Editing a nanobody against a YdaS family helix-turn-helix protein

A phenylalanine sits in a loop just ahead of three consecutive prolines, making a distinctive landmark on our target, a YdaS family helix-turn-helix protein. The helices beside it add aliphatic side chains and a few charges. Our binder is a nanobody, a single antibody domain with three binding loops, CDR1 to CDR3. All structures and binding outcomes here are computational predictions, not experimental measurements.

The target sequence is: MTLDDFLNSKSPKMSHAAFAELIDASQATVSRYLNGDRFPPPETIRKIVSATKGKVTADDLLVGFERAKKAKASESAA

The starting nanobody is: QVQLQESGGGLVQPGGSLRLSCAASGSSVSTLLMGWYRQPPGKQREWVATIFSSGFIMYADSVKGRFAISRDNAKNTVYLQMNDLKPEDTAVYYCNALEGVVESWGQGTQVTVSS

Computed backbone of the complex, before any changes:
């Protein structure tokens, strides 16, 4: 599942700040990953995969990043 | 668990080329996050290159344009082609794999770039 799907799957939904704490990152950094502004380096990919118990894979992060980039590009092109 | 064995290291002159191999067993390289790391003498291990299960590739800035990671699924092997080698590329090179939450490392292969 994508990282966004993982956060939304929690009850209550997990905030960017709460997830950032799990991977020892800032909220701003996690928001950038989810918004398509930055792709995590391999070290952070490992932390995300571990924190999500493998539900979010490295390829899931790539899919989510590309989707977020495309969504932002569509908004800007208007 | 996937097991990894690096080979292809050695002594090479500046400007030279070398190809490292990482043979995997226990799982298919096509399903893994595979990568190369290196540890220069007296320094911390640093990331070099990664190939995703999908075939997407990332490089460290210091090796972009000189190194190429590739994968041969039939041989279950990942390669690192190193061109235009410099003395600062001298390090022990390690192969790494991530399978689910399980991380595996090879034993390393020494690359020495010296005139």
């Amino acid at each position: 599942m994508t990282l966004d799907d993982f956060l939304n799957s929690k009850s209550p939904k997990m905030s960017h700040a709460a997830f950032a704490e799990l991977i020892d990152a800032s909220q701003a950094t996690v928001s950038r990953y989810l918004n398509g502004d930055r792709f995590p380096p391999p070290e952070t990919i490992r932390k995300i995969v571990s924190a999500t118990k493998g539900k979010v894979t490295a390829d899931d992060l790539l899919v989510g990043f590309e989707r977020a980039k495309k969504a932002k590009a569509s908004e800007s092109a208007a | 668990q996937v097991q990894l064995q690096e080979s292809g290291g050695g002594l090479v002159q500046p400007g030279g080329s070398l190809r490292l191999s990482c043979a995997a067993s226990g799982s298919s390289v096509s399903t893994l996050l595979m990568g190369w790391y290196r540890q220069p003498p007296g320094k911390q291990r640093e990331w070099v290159a990664t190939i995703f299960s999908s075939g997407f590739i990332m490089y460290a800035d210091s090796v972009k344009g000189r190194f190429a990671i590739s994968r041969d699924n039939a041989k279950n092997t990942v390669y690192l082609q190193m061109n235009d080698l410099k003395p600062e590329d001298t390090a022990v090179y390690y192969c790494n794999a991530l399978e689910g939450v399980v991380e595996s490392w090879g034993q390393g292969t020494q690359v020495t770039v010296s005139s």

Residues are numbered sequentially along each chain, without an antibody numbering scheme. At the start, the binder's CDR2 lies against the target's Phe39, Ile45, Ala58, Asp59 and Leu62, while CDR3 meets the helix carrying Arg46 and Val49. Every edit is in the binder, and each mutant is built on and compared with the best design so far, called the parent.

For p.Phe52Met/p.Met58Asn/p.Leu98Gln, the model expects binding to rise. In CDR2, flexible Met52 keeps the phenylalanine's contacts with the target's Phe39 and Ala58, trading Ile45 and Asp59 for Leu62. Asn58 stays against Phe39 and adds a hydrogen bond to its backbone. In CDR3, Gln98 gives up the leucine's contact with the target's Val49 to hydrogen-bond with Arg46. Elsewhere, the binder's Trp47, Thr50 and Phe56 gain contacts with the target's Pro41, Pro42 and Phe39, respectively, while its Leu33 loosens from Ala58 and its Ser54 loses a hydrogen bond to Asp59. The new polar pairings may outweigh these losses, though no single edit can take the credit. This mutant becomes the parent.

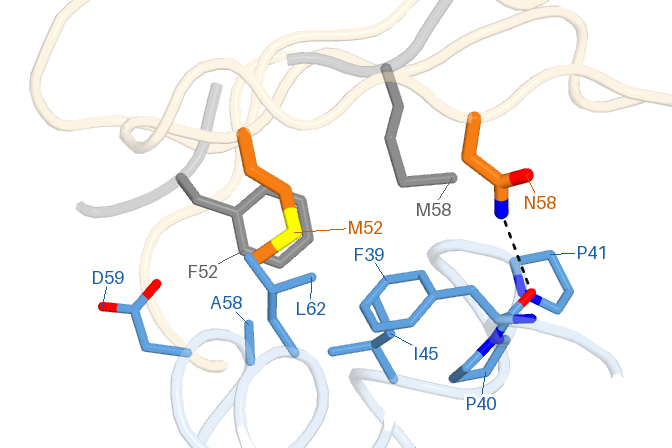
The edits p.Phe52Met/p.Met58Asn, with old side chains in gray, new ones in orange, and target residues including Phe39, Ala58 and Leu62 in blue. Throughout, dashed lines are the polar contacts of just the one model drawn; some don't hold up in repeat predictions, and the text doesn't count them.

Predicted binding after p.Ser54Trp is far worse than that of the parent. Ser54, in CDR2, only grazes the target's Leu62, and with tryptophan there the model cannot place the nanobody reliably. A residue with little contact does not necessarily have space around it, and the bulky ring may not fit. The parent keeps its serine.

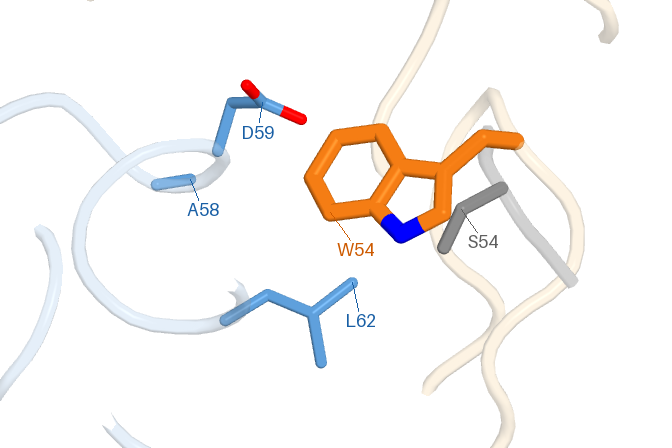
The edit p.Ser54Trp beside the target's Ala58, Asp59 and Leu62.

Introducing p.Ser53Leu/p.Gly100Arg greatly decreases predicted affinity. In the parent, Ser53 of CDR2 brushes the target's Asp59, and Gly100 of CDR3 brushes Arg46. The mutant has no dependable bound arrangement. Such faint contacts explain little, although losing glycine could strain the loop and leucine is a poor partner for an aspartate. Both edits are dropped.

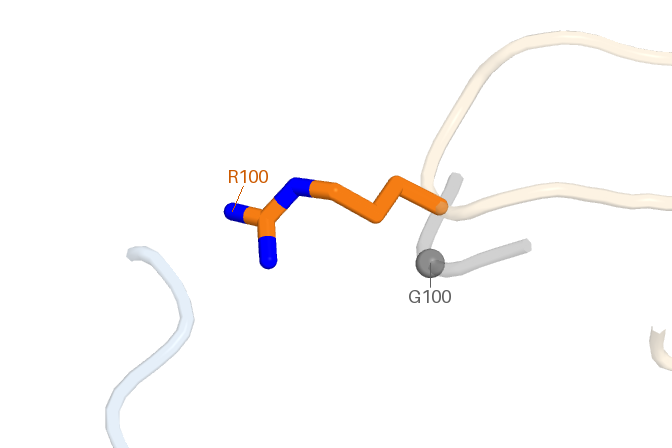
The edit p.Gly100Arg, with no target residue close enough to be drawn.

Against the target, p.Phe56Leu/p.Val101Asp makes for a much worse binder in the model, which finds no convincing complex. The parent's Phe56, in CDR2, rests against the target's Phe39, Leu62 and Phe65, and its Val101, in CDR3, against Val49. Leucine offers less surface to the aromatic cluster, and aspartate brings a charge to a nonpolar contact. Either could be responsible, and neither is kept.

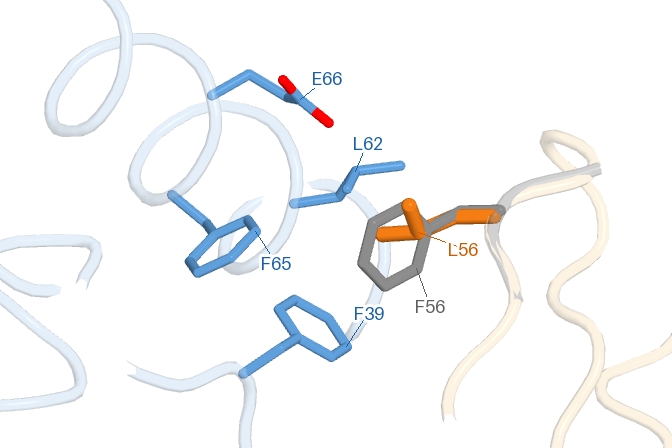
The edit p.Phe56Leu, overlaid on the parent's pose, near the target's Phe39, Leu62 and Phe65.

For p.Thr50Lys/p.Met52Ser, the model expects binding to fall sharply. These CDR2 positions cover nonpolar surface in the parent, with Thr50 on the target's Pro42 and Met52 among Phe39, Ala58 and Leu62. The mutant's placement is uncertain. Lysine probably crowds a charge against the proline, while serine seems too short and polar to stand in for methionine. The parent stays.

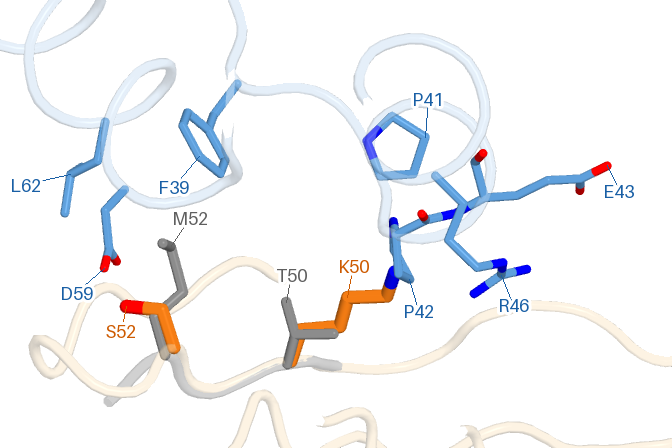
The edits p.Thr50Lys/p.Met52Ser, overlaid on the parent's pose, near the target's Phe39, Pro42 and Leu62.

Modelled binding after p.Val101Ser/p.Glu103Tyr is far below the parent's. In CDR3, Ser101 makes no lasting contact where valine touched the target's Val49. Tyr103 still leans on the target's Arg46 but lacks the glutamate's salt bridge, and the binder's Gln98 also loses its hydrogen bond to that arginine. The loop appears to surrender both its nonpolar and its polar hold on the helix, so the pair is set aside.

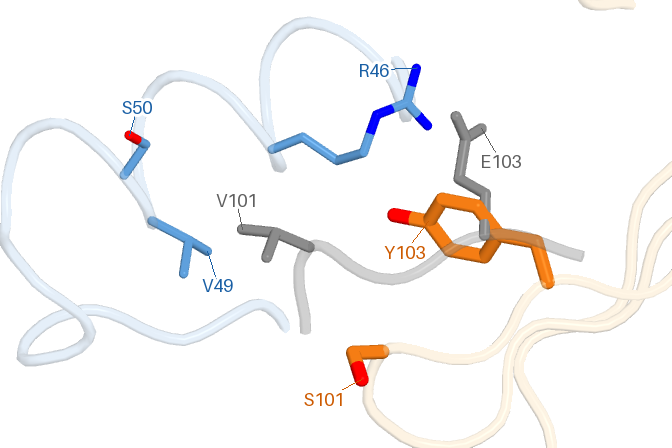
The edits p.Val101Ser/p.Glu103Tyr facing the target's Arg46, Val49 and Ser50.

Introducing p.Phe56Gly lowers predicted affinity steeply. It removes the ring that nestles among the target's Phe39, Leu62 and Phe65, and the model no longer settles on a binding mode. Because this edit stands alone, it points directly to the importance of the binder's Phe56, probably for covering that hydrophobic patch, though glycine may also loosen CDR2. Phenylalanine is retained.

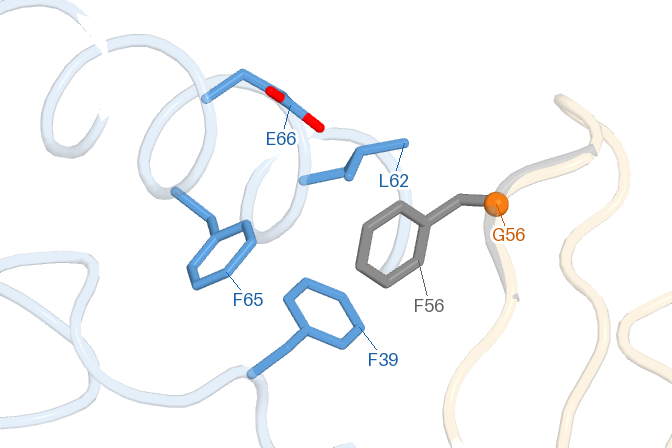
The edit p.Phe56Gly, overlaid on the parent's pose, opposite the target's Phe39, Leu62 and Phe65.

Against the target, p.Asn58Trp/p.Val101Ile makes for a better predicted binder. Asn58 touched the target's Phe39 and bonded to its backbone. Trp58 spreads across Phe39, Pro42 and Ile45 and hydrogen-bonds to the backbone of Pro40. An indole suits such a place, offering a broad face to nonpolar rings and an NH to a carbonyl. Ile101, one carbon larger than valine, keeps the target's Val49 and also reaches Arg46. Either edit or both may supply the gain, and they go forward together in the new parent.

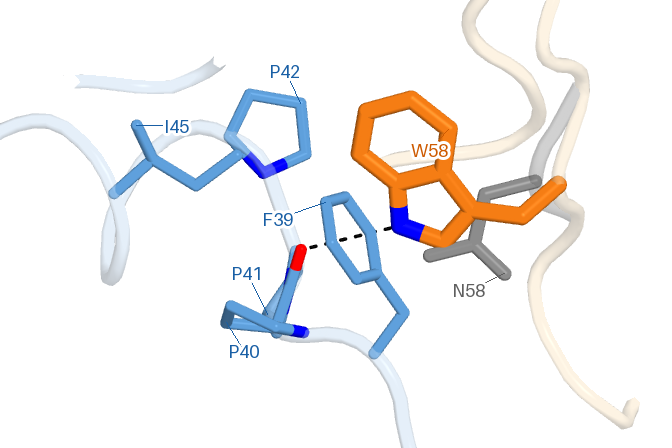
The edit p.Asn58Trp against the target's Phe39, Pro40, Pro41, Pro42 and Ile45.

For p.Thr50Ile/p.Phe56Arg/p.Ile101Pro, the model expects a large fall in binding and offers no trustworthy complex. Isoleucine adds bulk where the binder's Thr50 meets the target's Pro42. Arginine puts a charge where Phe56 meets Phe39, Leu62 and Phe65. Proline constrains CDR3 and removes the isoleucine that spans Arg46 and Val49. The glycine mutant makes position 56 a suspect, but these effects cannot be separated. All are discarded.

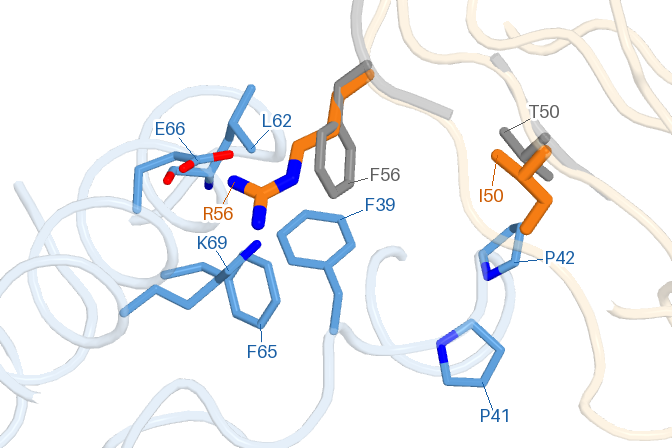
The edits p.Thr50Ile/p.Phe56Arg, overlaid on the parent's pose, near the target's Phe39, Pro42, Leu62 and Phe65.

After p.Ser54Ile/p.Gly100Gln, computed binding is much worse than the parent's. The binder's Ser54 and Gly100 only skim the target's Leu62 and Arg46, respectively, yet the mutant cannot be positioned with confidence. Lost contacts hardly account for this. As before, small residues may be needed for clearance or loop shape, and both stay.

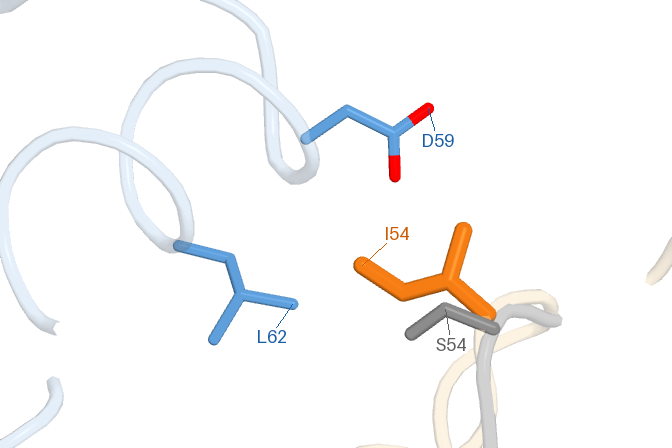
The edit p.Ser54Ile, overlaid on the parent's pose, beside the target's Asp59 and Leu62.

Introducing p.Trp58Asp greatly reduces predicted affinity and leaves the binding mode unresolved. The tryptophan covered the target's Phe39, Pro42 and Ile45 and bonded to the Pro40 backbone. Small size is unlikely to be the whole problem, since an earlier parent had asparagine here. Aspartate, however, is charged and cannot donate a hydrogen bond, a poor match for nonpolar surface lined with carbonyls. Trp58 remains.

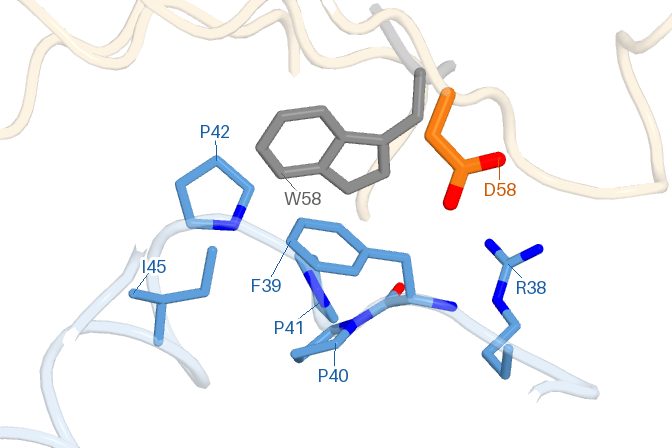
The edit p.Trp58Asp near the target's Phe39, Pro40, Pro42 and Ile45.

Against the target, p.Ser54Leu/p.Gln98Phe/p.Ile101Gln makes for a far weaker modelled binder, with no credible docking arrangement. Leucine enlarges the CDR2 serine at the edge of the target's Leu62. In CDR3, phenylalanine cannot reproduce the hydrogen bond from Gln98 to the target's Arg46, and glutamine places a polar group where Ile101 lay against Arg46 and Val49. Any of these might contribute, and the parent is unchanged.

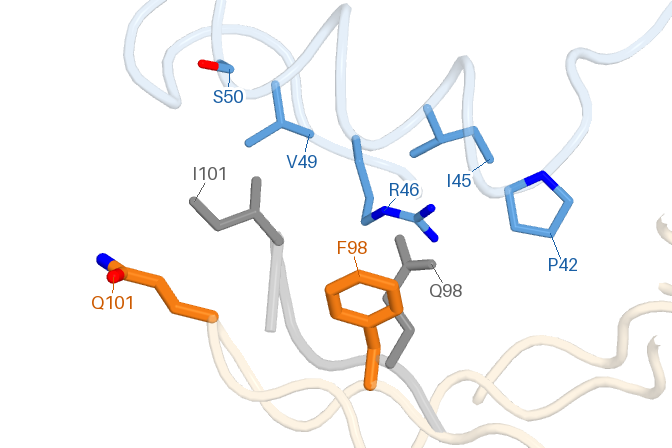
The edits p.Gln98Phe/p.Ile101Gln, overlaid on the parent's pose, near the target's Ile45, Arg46 and Val49.

For p.Leu33Phe, the model expects binding to fall. Leu33, in CDR1, lightly touches the target's Ala58, whereas Phe33 contacts Pro42. Meanwhile, the binder's Gln98 and Glu103 both lose their close packing against the target's Arg46. The ring seems to win a local contact at the price of unsettling CDR3, so leucine is kept.

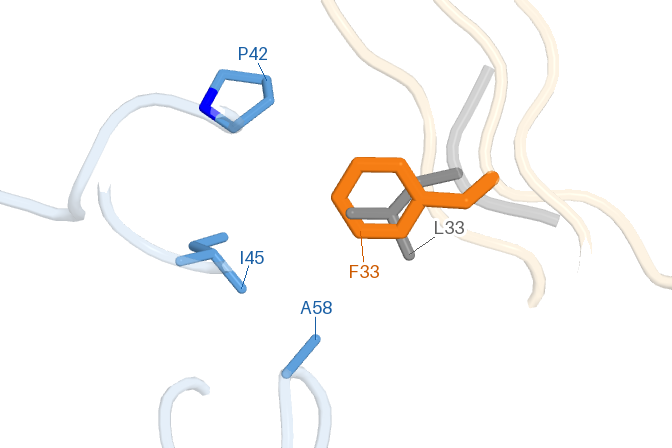
The edit p.Leu33Phe among the target's Pro42, Ile45 and Ala58.

Predicted binding after p.Glu103Gln is better than that of the parent. Glu103 lay along the target's Arg46 and formed a salt bridge with it. Gln103 keeps the packing and makes a hydrogen bond instead. The contacts alone do not explain the gain, but a neutral amide may cost less to strip of water while preserving the same reach. This mutant becomes the parent.

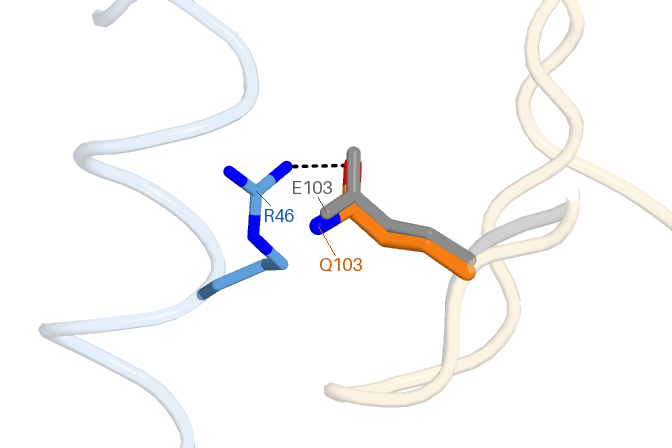
The edit p.Glu103Gln next to the target's Arg46.

Introducing p.Ile101Met decreases predicted affinity. Methionine keeps the contact with the target's Val49 but exchanges Arg46 for Ser50. Both side chains are hydrophobic, so shape probably matters, with compact, branched isoleucine fitting this stretch of helix better than a long, flexible chain. Ile101 stays.

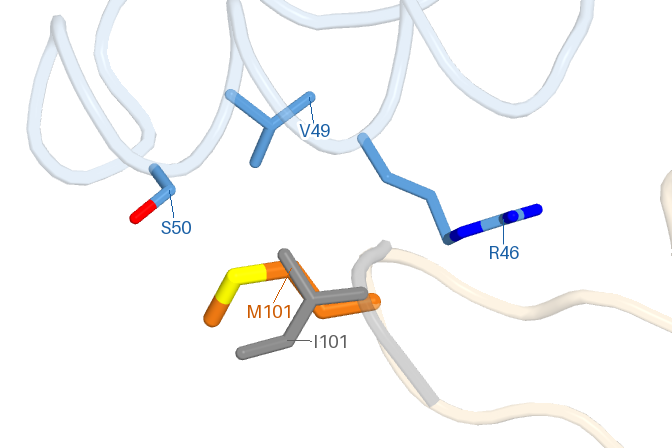
The edit p.Ile101Met along the target's Arg46, Val49 and Ser50.

Against the target, p.Ser54Lys/p.Gln103Asp makes for a much poorer binder in the prediction. Lys54 only brushes the target's Asp59, as serine did Leu62. Asp103 forms a salt bridge with the target's Arg46 but lacks the glutamine's packing, and the binder's Ile101 loses both Arg46 and Val49. The shorter acid may pull CDR3 out of place, although enlarging position 54 could also be to blame. Neither edit is adopted.

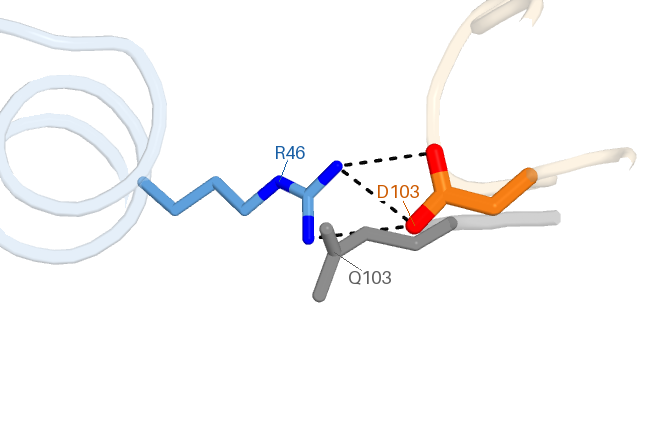
The edit p.Gln103Asp with the target's Arg46.

For p.Phe56Trp/p.Trp58Tyr, the model expects binding to drop a long way, and it cannot seat the mutant reliably. Both CDR2 positions remain aromatic, but tryptophan may be too large for the place Phe56 fills among the target's Phe39, Leu62 and Phe65. Tyrosine may fail to match how Trp58 covers Phe39, Pro42 and Ile45 while bonding to the Pro40 backbone. The parent is retained.

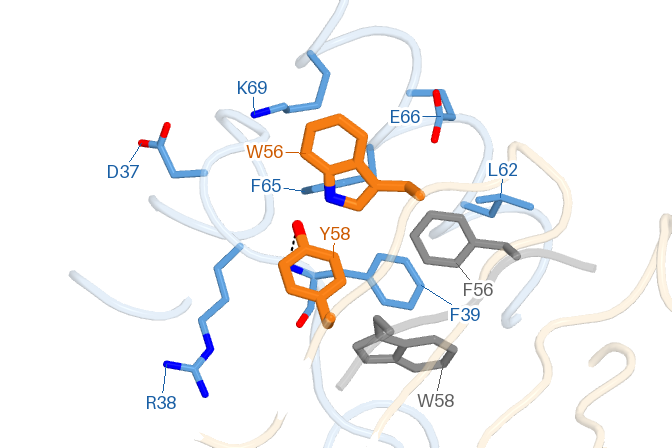
The edits p.Phe56Trp/p.Trp58Tyr around the target's Arg38, Phe39, Leu62 and Phe65.

The best design overall carries p.Phe52Met/p.Met58Trp/p.Leu98Gln/p.Val101Ile/p.Glu103Gln relative to the start. It is predicted to bind far better than the starting nanobody, and its interface is modelled with confidence.

Its sequence is: QVQLQESGGGLVQPGGSLRLSCAASGSSVSTLLMGWYRQPPGKQREWVATIMSSGFIWYADSVKGRFAISRDNAKNTVYLQMNDLKPEDTAVYYCNAQEGIVQSWGQGTQVTVSS

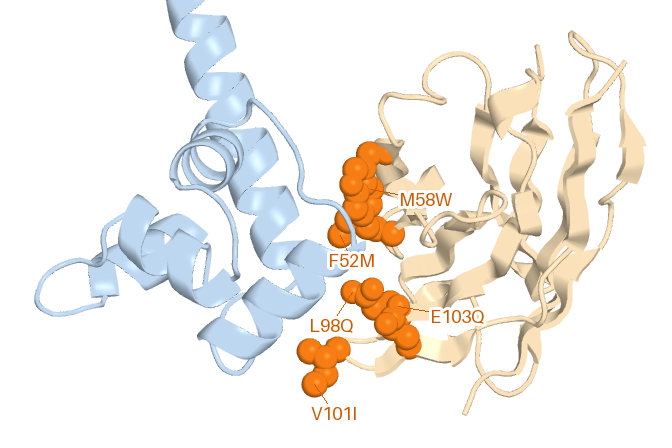
The final complex, with the target in pale blue, the binder in pale orange, and side chains that differ from the start as orange spheres.

On this target, the predictions favor a closely fitted hydrophobic cover around Phe39. The binder supplies it with flexible Met52, a phenylalanine at 56 that also meets the target's Leu62 and Phe65, and a tryptophan at 58 that combines a broad ring with a backbone hydrogen bond. The binder's Trp47 and Thr50 cover the target's prolines, its Leu33 meets Ala58, and its framework Asp61 forms a salt bridge with Arg38. At the target's Arg46 and Val49, the predictions favor neutral glutamines at binder positions 98 and 103, with a branched hydrophobic residue at 101.

They disfavor charges on the nonpolar surfaces, removing the ring at binder position 56, and added bulk at 33 or 54. Small residues at 53 and 100 also look safer, though these were only changed alongside other edits. Finally, a salt bridge to the target's Arg46 is not worth pursuing for its own sake, since the model prefers a neutral partner that both lies along the arginine and hydrogen-bonds to it.